# Antibody variants against a Bacillaceae replicative DNA helicase

The binder covers a helical surface on a domain of a Bacillaceae replicative DNA helicase, where arginines and glutamates lie beside a small hydrophobic patch. It is an antibody Fv that meets this surface with its heavy-chain loops.

Target sequence: MNLAEKSFLGSLIKADYLLKDTVIQPEQLESTRHQKLMRRMVELKRAGKNIDLISLTTLPDLESFGGMSYLAELLSYADLEKFDGTEKLILELWKEREKRNILTRAAMNDWEIVKVIAELDKTNQSKNEAV

Starting design: VH: QVQLVQSGAEVKKPGASVKVSCKAFGYTLIDYYIHWVRQAPGQGLEWVGWIFPDSGNTNYAQKFQGRVTMTRDTSISTAYMELSRLRSDDTAVYYCARGPLLDDHLDIWGQGTMVTVSS VL: DIQMTQSPSSVSASVGDRVTIACRASESISNSLNWYQQRPGKAPQLLIYAASTLQSGVPSRFSGSGSGTDFTLTINSLQPEDFATYYCQQEYKPPLTFGGGTKLEIK

The two are predicted to dock like this:
């Protein structure tokens, strides 16, 4: 259930200034549909356009995001007061997924324990240190 | 380790085209912009343009509009720049470089590809 | 297009010296100014972005300042590896433009 991601994206549609402020990168979202939508929001922003229902419905790949009805659903989950908490939850869920990916790769490739520890430490550090 | 690895040096005659490749390692290509920047021998840096590998959308410097085409193949994590109707003043090292989604500071650069145009 | 002017075009200095390089934009670019180092035969490397923010892994002897049209890069206590060419670059609006470069040479 991607309720945190729906709330996050809905809040970006409701208040597009949050896109510049967010600590969340598209790759940190679990849903590939949500990742793609966030990348399109970035492109609109770089083109000097607002991010809102009007601009998003003009995207040529709108149907790959679930169309207008899905954008309206996302907007219904917007919660600007909980935005910071929603970001923290998304980041924590992403860190857990990355740790599982690291452990799977370690098992498949018979990594030394020191390499496993080093890779897990990177997941805890690198995204939090990005400006 | 994050890196960009470019294709090898090219020697071309005036009027020809060149296509330079830029393969990404250690990160997901579609999460960043790829910029192309060139440097003529003994000269400064000149921005050619960018591509966003996820959408394929491009922005070219006006000087190159109509002669440059930037593409990508996300299945092999590779971006391309093709420059057509080459002339001697296109002789330069061509760099690919990675930029973040909302800013244009270039944090990772390829090693460069020398393109020499001579008759 | 925004023109970026660097000065000086070259400077000779000794290890341990303090060097300041200037960059001027033809119009206000707020803090949208980046600095790069290019060692001979190498690709450029990002030093500073947003006028004054050090890129991760860049030594603290590098600092940047300025906003609007006038910017400086300062290198405190030069090291042998700092002899290179330095470029400023604006990211305020496309096309992205670079300064002409400042070559820092060993005296």
């Amino acid at each position: 259930m991607n309720l945190a991601e729906k709330s996050f994206l809905g809040s970006l549609i409701k208040a597009d200034y949050l896109l510049k402020d967010t600590v969340i990168q598209p790759e940190q979202l679990e849903s590939t549909r949500h990742q793609k939508l966030m990348r399109r929001m970035v492109e609109l922003k770089r083109a000097g356009k607002n991010i809102d229902l009007i601009s998003l419905t003009t995207l040529p790949d709108l149907e790959s995001f679930g169309g207008m009805s899905y954008l309206a659903e996302l907007l219904s989950y917007a919660d600007l007061e909980k935005f910071d908490g929603t970001e923290k939850l998304i980041l924590e869920l992403w860190k857990e997924r990355e740790k599982r990916n690291i452990l799977t790769r370690a098992a498949m490739n018979d990594w030394e324990i020191v390499k496993v520890i080093a890779e897990l430490d990177k997941t805890n550090q690198s995204k939090n240190e990005a400006v | 380790q994050v890196q960009l690895v470019q294709s090898g040096a090219e020697v071309k005659k005036p009027g020809a085209s060149v296509k330079v490749s830029c393969k990404a390692f250690g990160y997901t290509l579609i999460d960043y912009y790829i910029h192309w920047v060139r440097q003529a021998p003994g000269q400064g840096l000149e921005w050619v343009g960018w591509i966003f590998p996820d959408s394929g959308n491009t922005n070219y410097a006006q000087k190159f509009q109509g002669r440059v085409t930037m593409t990508r193949d996300t299945s092999i994590s590779t971006a391309y720049m093709e420059l057509s109707r080459l002339r001697s003043d296109d002789t330069a090292v061509y760099y690919c470089a990675r930029g973040p989604l909302l800013d244009d500071h270039l944090d990772i650069w390829g090693q460069g590809t020398m393109v020499t145009v001579s008759s | 297009d925004i023109q970026m002017t660097q000065s000086p075009s070259s400077v000779s200095a000794s290890v341990g010296d303090r060097v300041t390089i200037a960059c001027r934009a033809s119009e206000s670019i707020s803090n949208s100014l980046n600095w790069y180092q290019q060692r001979p035969g190498k690709a450029p490397q990002l030093l500073i972005y947003a006028a004054s923010t050090l890129q991760s892994g860049v030594p603290s002897r590098f600092s940047g300042s300025g906003s609007g049209t006038d910017f400086t890069l300062t290198i405190n206590s030069l090291q042998p590896e700092d002899f290179a060419t330095y470029y400023c670059q604006q990211e305020y609006k496309p096309p992205l433009t670079f300064g002409g470069g400042t070559k820092l040479e060993i005296k």

Numbering runs sequentially along each chain, and binder residues are marked heavy or light. All structures and outcomes here are computed predictions, not measurements.

1. Q: Heavy D31 in CDR-H1 and heavy D54 in CDR-H2 form salt bridges with target R39 and R40, respectively. What does heavy D31S+D54Y do? A: Predicted affinity decreases, and the starting design stays. The model cannot place this variant reliably, but losing both acids beside the arginines may be the cost.

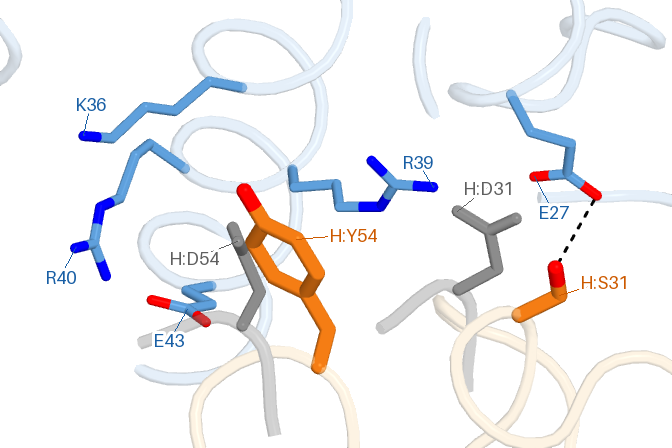
Heavy D31S+D54Y, with old side chains gray, new ones orange, and target residues including E27, R39 and R40 blue. In every panel, a dashed line is a polar contact in that particular model; the discussion ignores those that don't recur across predictions.

2. Q: Heavy D103 in CDR-H3 only grazes target R46. How does heavy D103H fare? A: It is far more likely to bind, by the model, and becomes the best design so far. The histidine merely brushes target R46, A130 and V131, but heavy L101 gains packing against target V131, and heavy L102 against target K20 and R46. The mutation probably helps the whole loop settle.

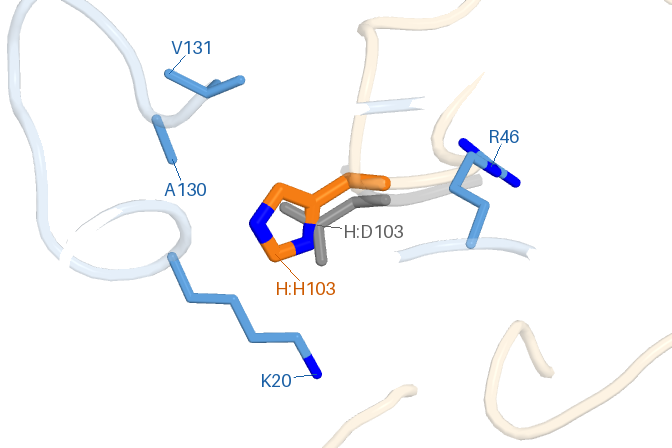
Heavy D103H with target K20, R46, A130 and V131.

3. Q: Heavy Y33 in CDR-H1 rests on target R46, while heavy L102 touches target L19, K20, V42, R46 and V131. What follows from heavy Y33Q+L102V? A: Predicted affinity falls, and neither mutation is kept. Glutamine hardly reaches target R46, and valine retains only target V42 and V131, suggesting that the smaller side chains cover too little surface.

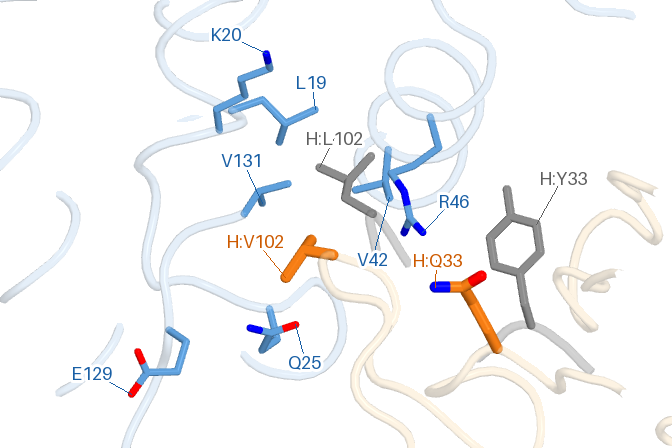
Heavy Y33Q+L102V with target L19, K20, V42, R46 and V131.

4. Q: Heavy D54 pairs with target R39 and R40, and heavy D104 in CDR-H3 with target R46. What about heavy D54S+D104W? A: Binding becomes far less likely, by the model, and the pair is dropped. No dependable pose emerges, though neither replacement can form the original salt bridges.

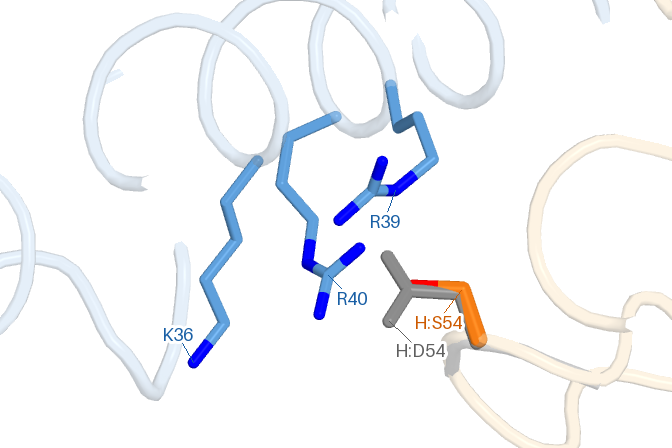
Heavy D54S, overlaid on the earlier design's pose, with target K36, R39 and R40.

5. Q: Heavy F52 in CDR-H2 lies against target R39 and E43, and heavy L101 against target P26, V42 and V131. How does heavy F52Y+L101I compare? A: Predicted affinity decreases, so the best design so far stands. Tyrosine keeps the ring's contacts, but isoleucine loses target V131, as does the backbone hydrogen bond from heavy L102. Branching near the backbone may disturb the loop.

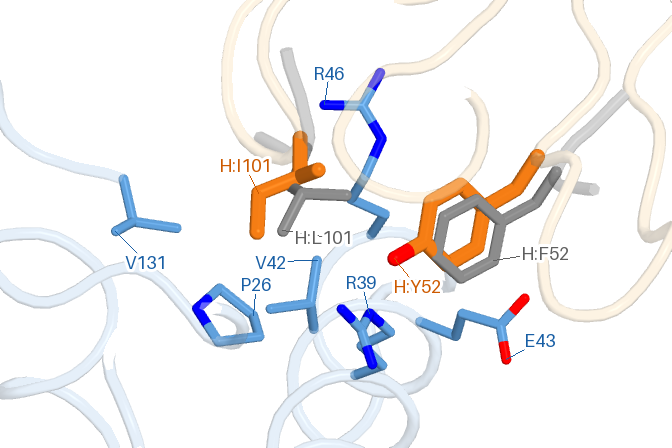
Heavy F52Y+L101I with target P26, R39, V42, E43 and V131.

6. Q: Heavy F52 meets target R39 and E43, and heavy L102 covers the patch around target L19 and V42. What happens with heavy F52K+L102W? A: Predicted affinity drops sharply, and the design is set aside. Its placement is uncertain; lysine may repel target R39, and tryptophan may crowd the patch.

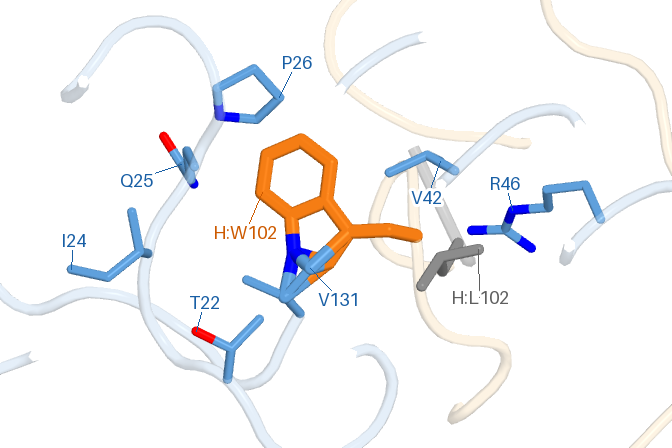
Heavy L102W with target P26, V42, R46 and V131.

7. Q: Heavy D31 bridges to target R39 but sits near the like-charged target E27, while heavy D54 pairs with target R39 and R40. What does heavy D31T+D54Y bring? A: Predicted affinity increases, making this the best design so far. Threonine contacts target E27, tyrosine lies against target R39, and heavy P100 and H103 gain hydrogen bonds to target R46 and K20, respectively. These gains may outweigh the lost salt bridges. Design 1 also had heavy Y54, so context appears to matter.

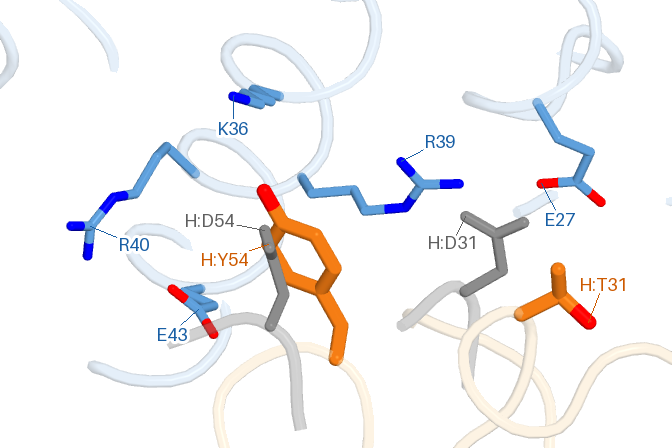
Heavy D31T+D54Y with target E27, R39 and R40.

8. Q: Heavy T31 touches target E27, and heavy H105 in CDR-H3 skims target E129. Where does heavy T31V+H105T lead? A: The model finds it much less likely to bind, and it is not kept. There is no trustworthy pose, and the modest earlier contacts do not explain so large a loss.

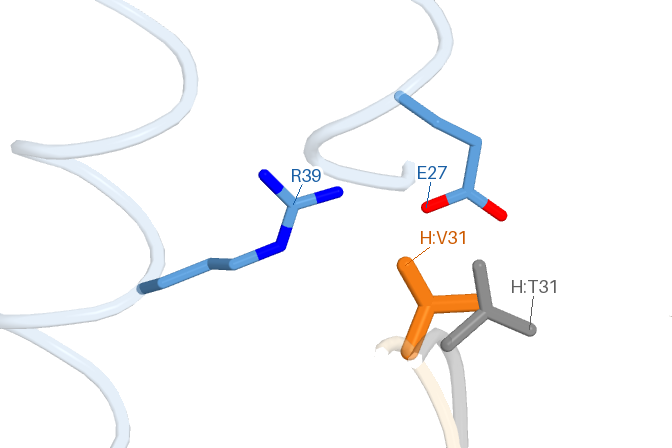
Heavy T31V, overlaid on the earlier design's pose, with target E27 and R39.

9. Q: Heavy N57 in CDR-H2 hydrogen-bonds to target E43, and heavy L102 sits among target L19, K20, V42, K45, R46 and V131. What of heavy N57S+L102K? A: A large decrease in predicted affinity rules it out. The geometry is unresolved, but lysine would bring positive charge among basic residues, and serine may fall short of target E43.

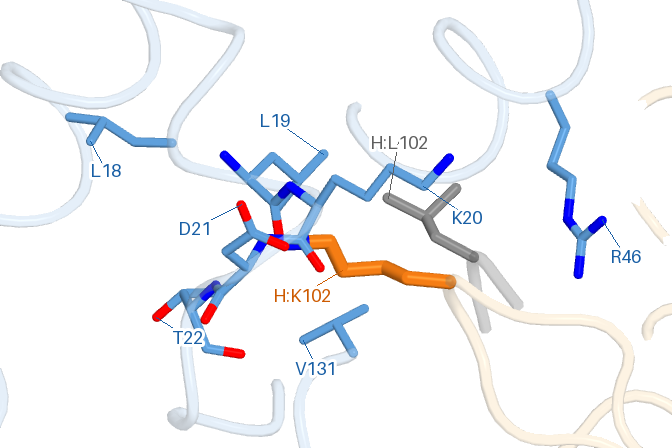
Heavy L102K, overlaid on the earlier design's pose, with target L19, K20, R46 and V131.

10. Q: Heavy Y33 leans on target R46, while heavy H103 contacts target A130 and hydrogen-bonds to the backbone of target K20. How does heavy Y33T+H103Y do? A: It is far less likely to bind, by the model, and is discarded. Without a reliable structure, plausible causes are losing the ring against target R46 and losing the histidine's hydrogen bond.

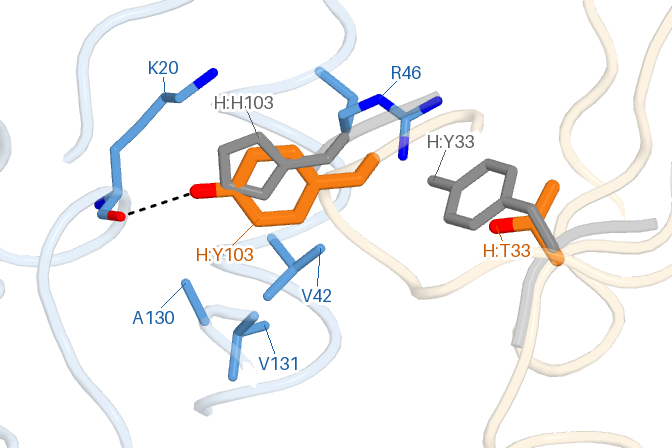
Heavy Y33T+H103Y with target K20, R46 and A130.

11. Q: Heavy T31 contacts target E27, and heavy F52 contacts target E43. What is the effect of heavy T31D+F52Y? A: Predicted affinity rises, and this becomes the best design so far. Aspartate restores the salt bridge to target R39, which also gains a hydrogen bond from the heavy I30 backbone; tyrosine stays against target E43. Holding the arginine may outweigh repulsion from target E27, although neither mutation is tested alone.

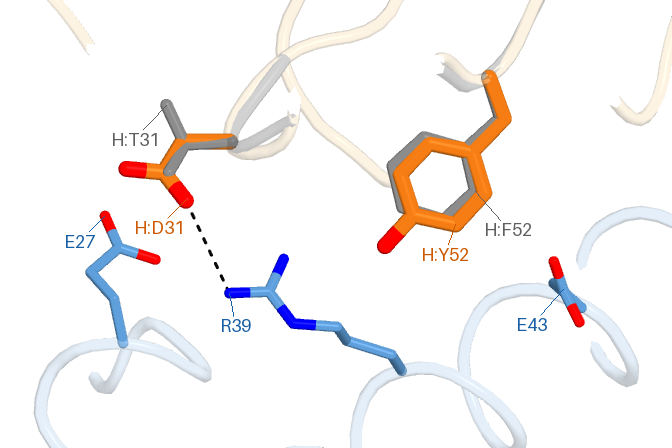
Heavy T31D+F52Y with target E27, R39 and E43.

12. Q: Heavy D31 pairs with target R39, and heavy L102 covers target L19 and V42. What does heavy D31M+L102H change? A: Predicted affinity falls steeply, and both mutations are left behind. The model settles on no clear pose. Removing a salt bridge and putting a polar ring on the hydrophobic patch could both contribute.

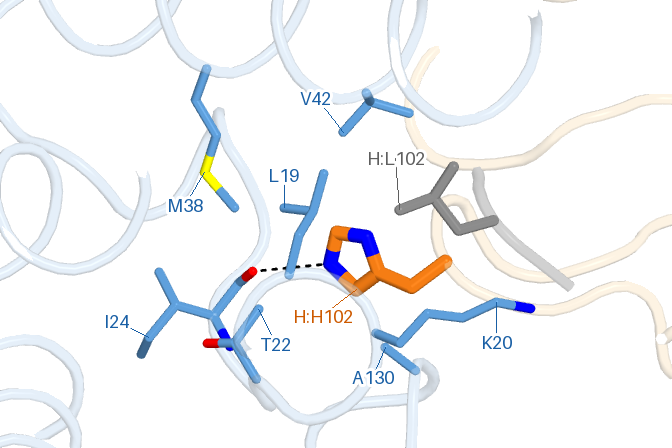
Heavy L102H with target L19, K20 and V42.

13. Q: Neither heavy H105 nor light T53 in CDR-L2 consistently touches the target. What comes of heavy H105R + light T53N? A: The design is much less likely to bind, by the model, and is not carried forward. Arginine grazes target E129 and A130, while light N53 makes no lasting contact. Heavy D107 now lies near the like-charged target E129, and heavy N57 loses its bond to target E43, suggesting an unfavorable shift across the interface.

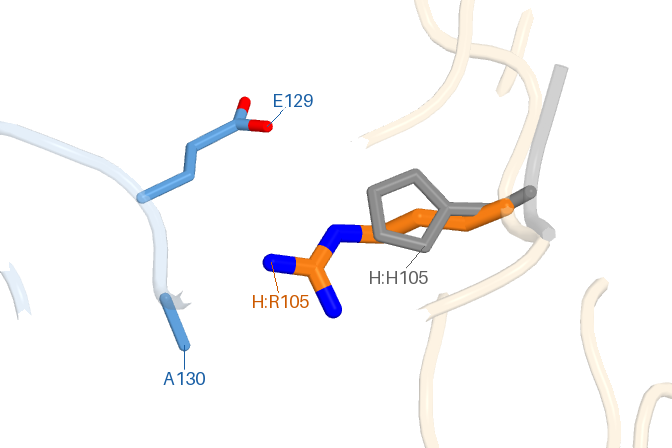
Heavy H105R with target E129 and A130.

14. Q: Heavy L102 occupies the patch around target L19 and V42, while heavy H105 has no stable partner on the target. How does heavy L102M+H105N fare? A: Predicted affinity is about unchanged, so the best design so far stays. Methionine keeps all the leucine's contacts, probably because it is flexible, hydrophobic and similar in size, though heavy N57 and P100 lose their hydrogen bonds to the target.

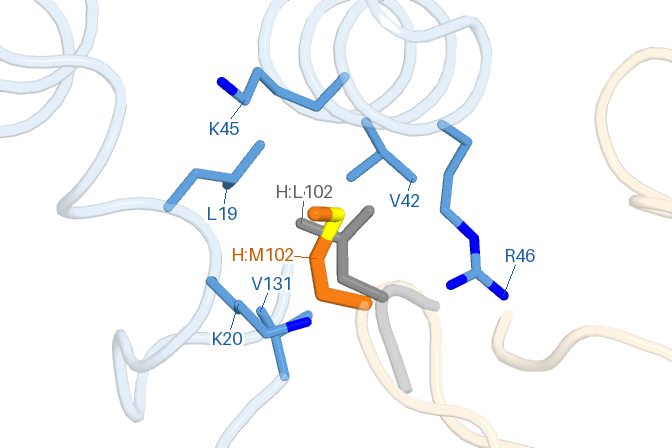
Heavy L102M with target L19, K20, V42, K45, R46 and V131.

15. Q: Heavy L102 covers that same patch, and heavy H103 holds target K20 and A130. What results from heavy L102N+H103Y? A: Predicted affinity decreases greatly, and the pair is not kept. The pose is uncertain, but asparagine is probably too polar for the patch, and tyrosine may not fit where histidine does.

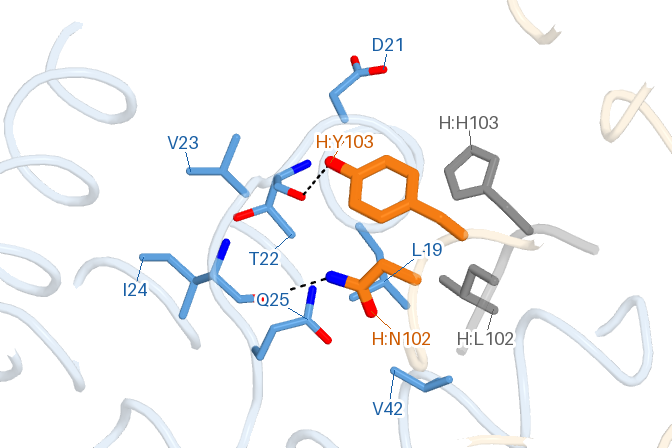
Heavy L102N+H103Y with target L19, T22, I24 and V42.

The best overall is design 11, which differs from the start by heavy F52Y+D54Y+D103H and is far more likely to bind, by the model.

Its sequence: VH: QVQLVQSGAEVKKPGASVKVSCKAFGYTLIDYYIHWVRQAPGQGLEWVGWIYPYSGNTNYAQKFQGRVTMTRDTSISTAYMELSRLRSDDTAVYYCARGPLLHDHLDIWGQGTMVTVSS VL: DIQMTQSPSSVSASVGDRVTIACRASESISNSLNWYQQRPGKAPQLLIYAASTLQSGVPSRFSGSGSGTDFTLTINSLQPEDFATYYCQQEYKPPLTFGGGTKLEIK

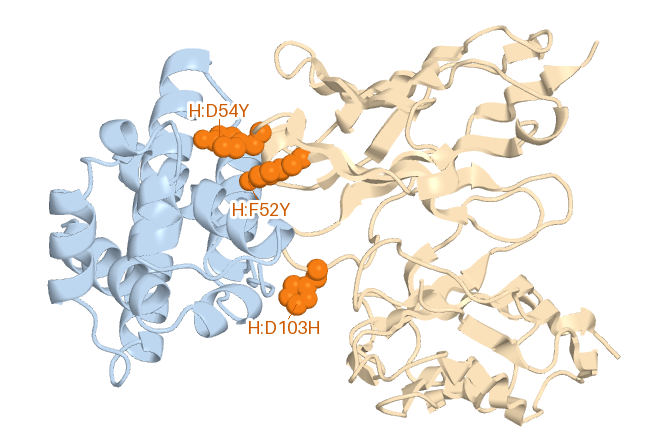
The final complex, with the target pale blue, the binder pale orange and the heavy F52Y+D54Y+D103H side chains as orange spheres.

What does this target want from a binder? The predictions favor a CDR-H3 that covers target L19, P26, V42 and V131, with leucine at heavy 101 and leucine or methionine at heavy 102. Histidine is preferred to aspartate at heavy 103, the only mutation tested alone.

They also favor surrounding the target's arginines with acids and aromatic rings: heavy Y33, W50 and D104 around target R46, and heavy D31 and Y54 around target R39. Target E43 takes a ring at heavy 52 and hydrogen bonds from heavy S55 and N57.

The predictions disfavor small, bulky, polar or charged replacements at heavy 102, tyrosine at heavy 103, and loss of the rings at heavy 33 and 52 or the acid at heavy 104. Threonine and arginine at heavy 105 also warrant caution. All these warnings come from paired mutations, so each residue's share remains uncertain.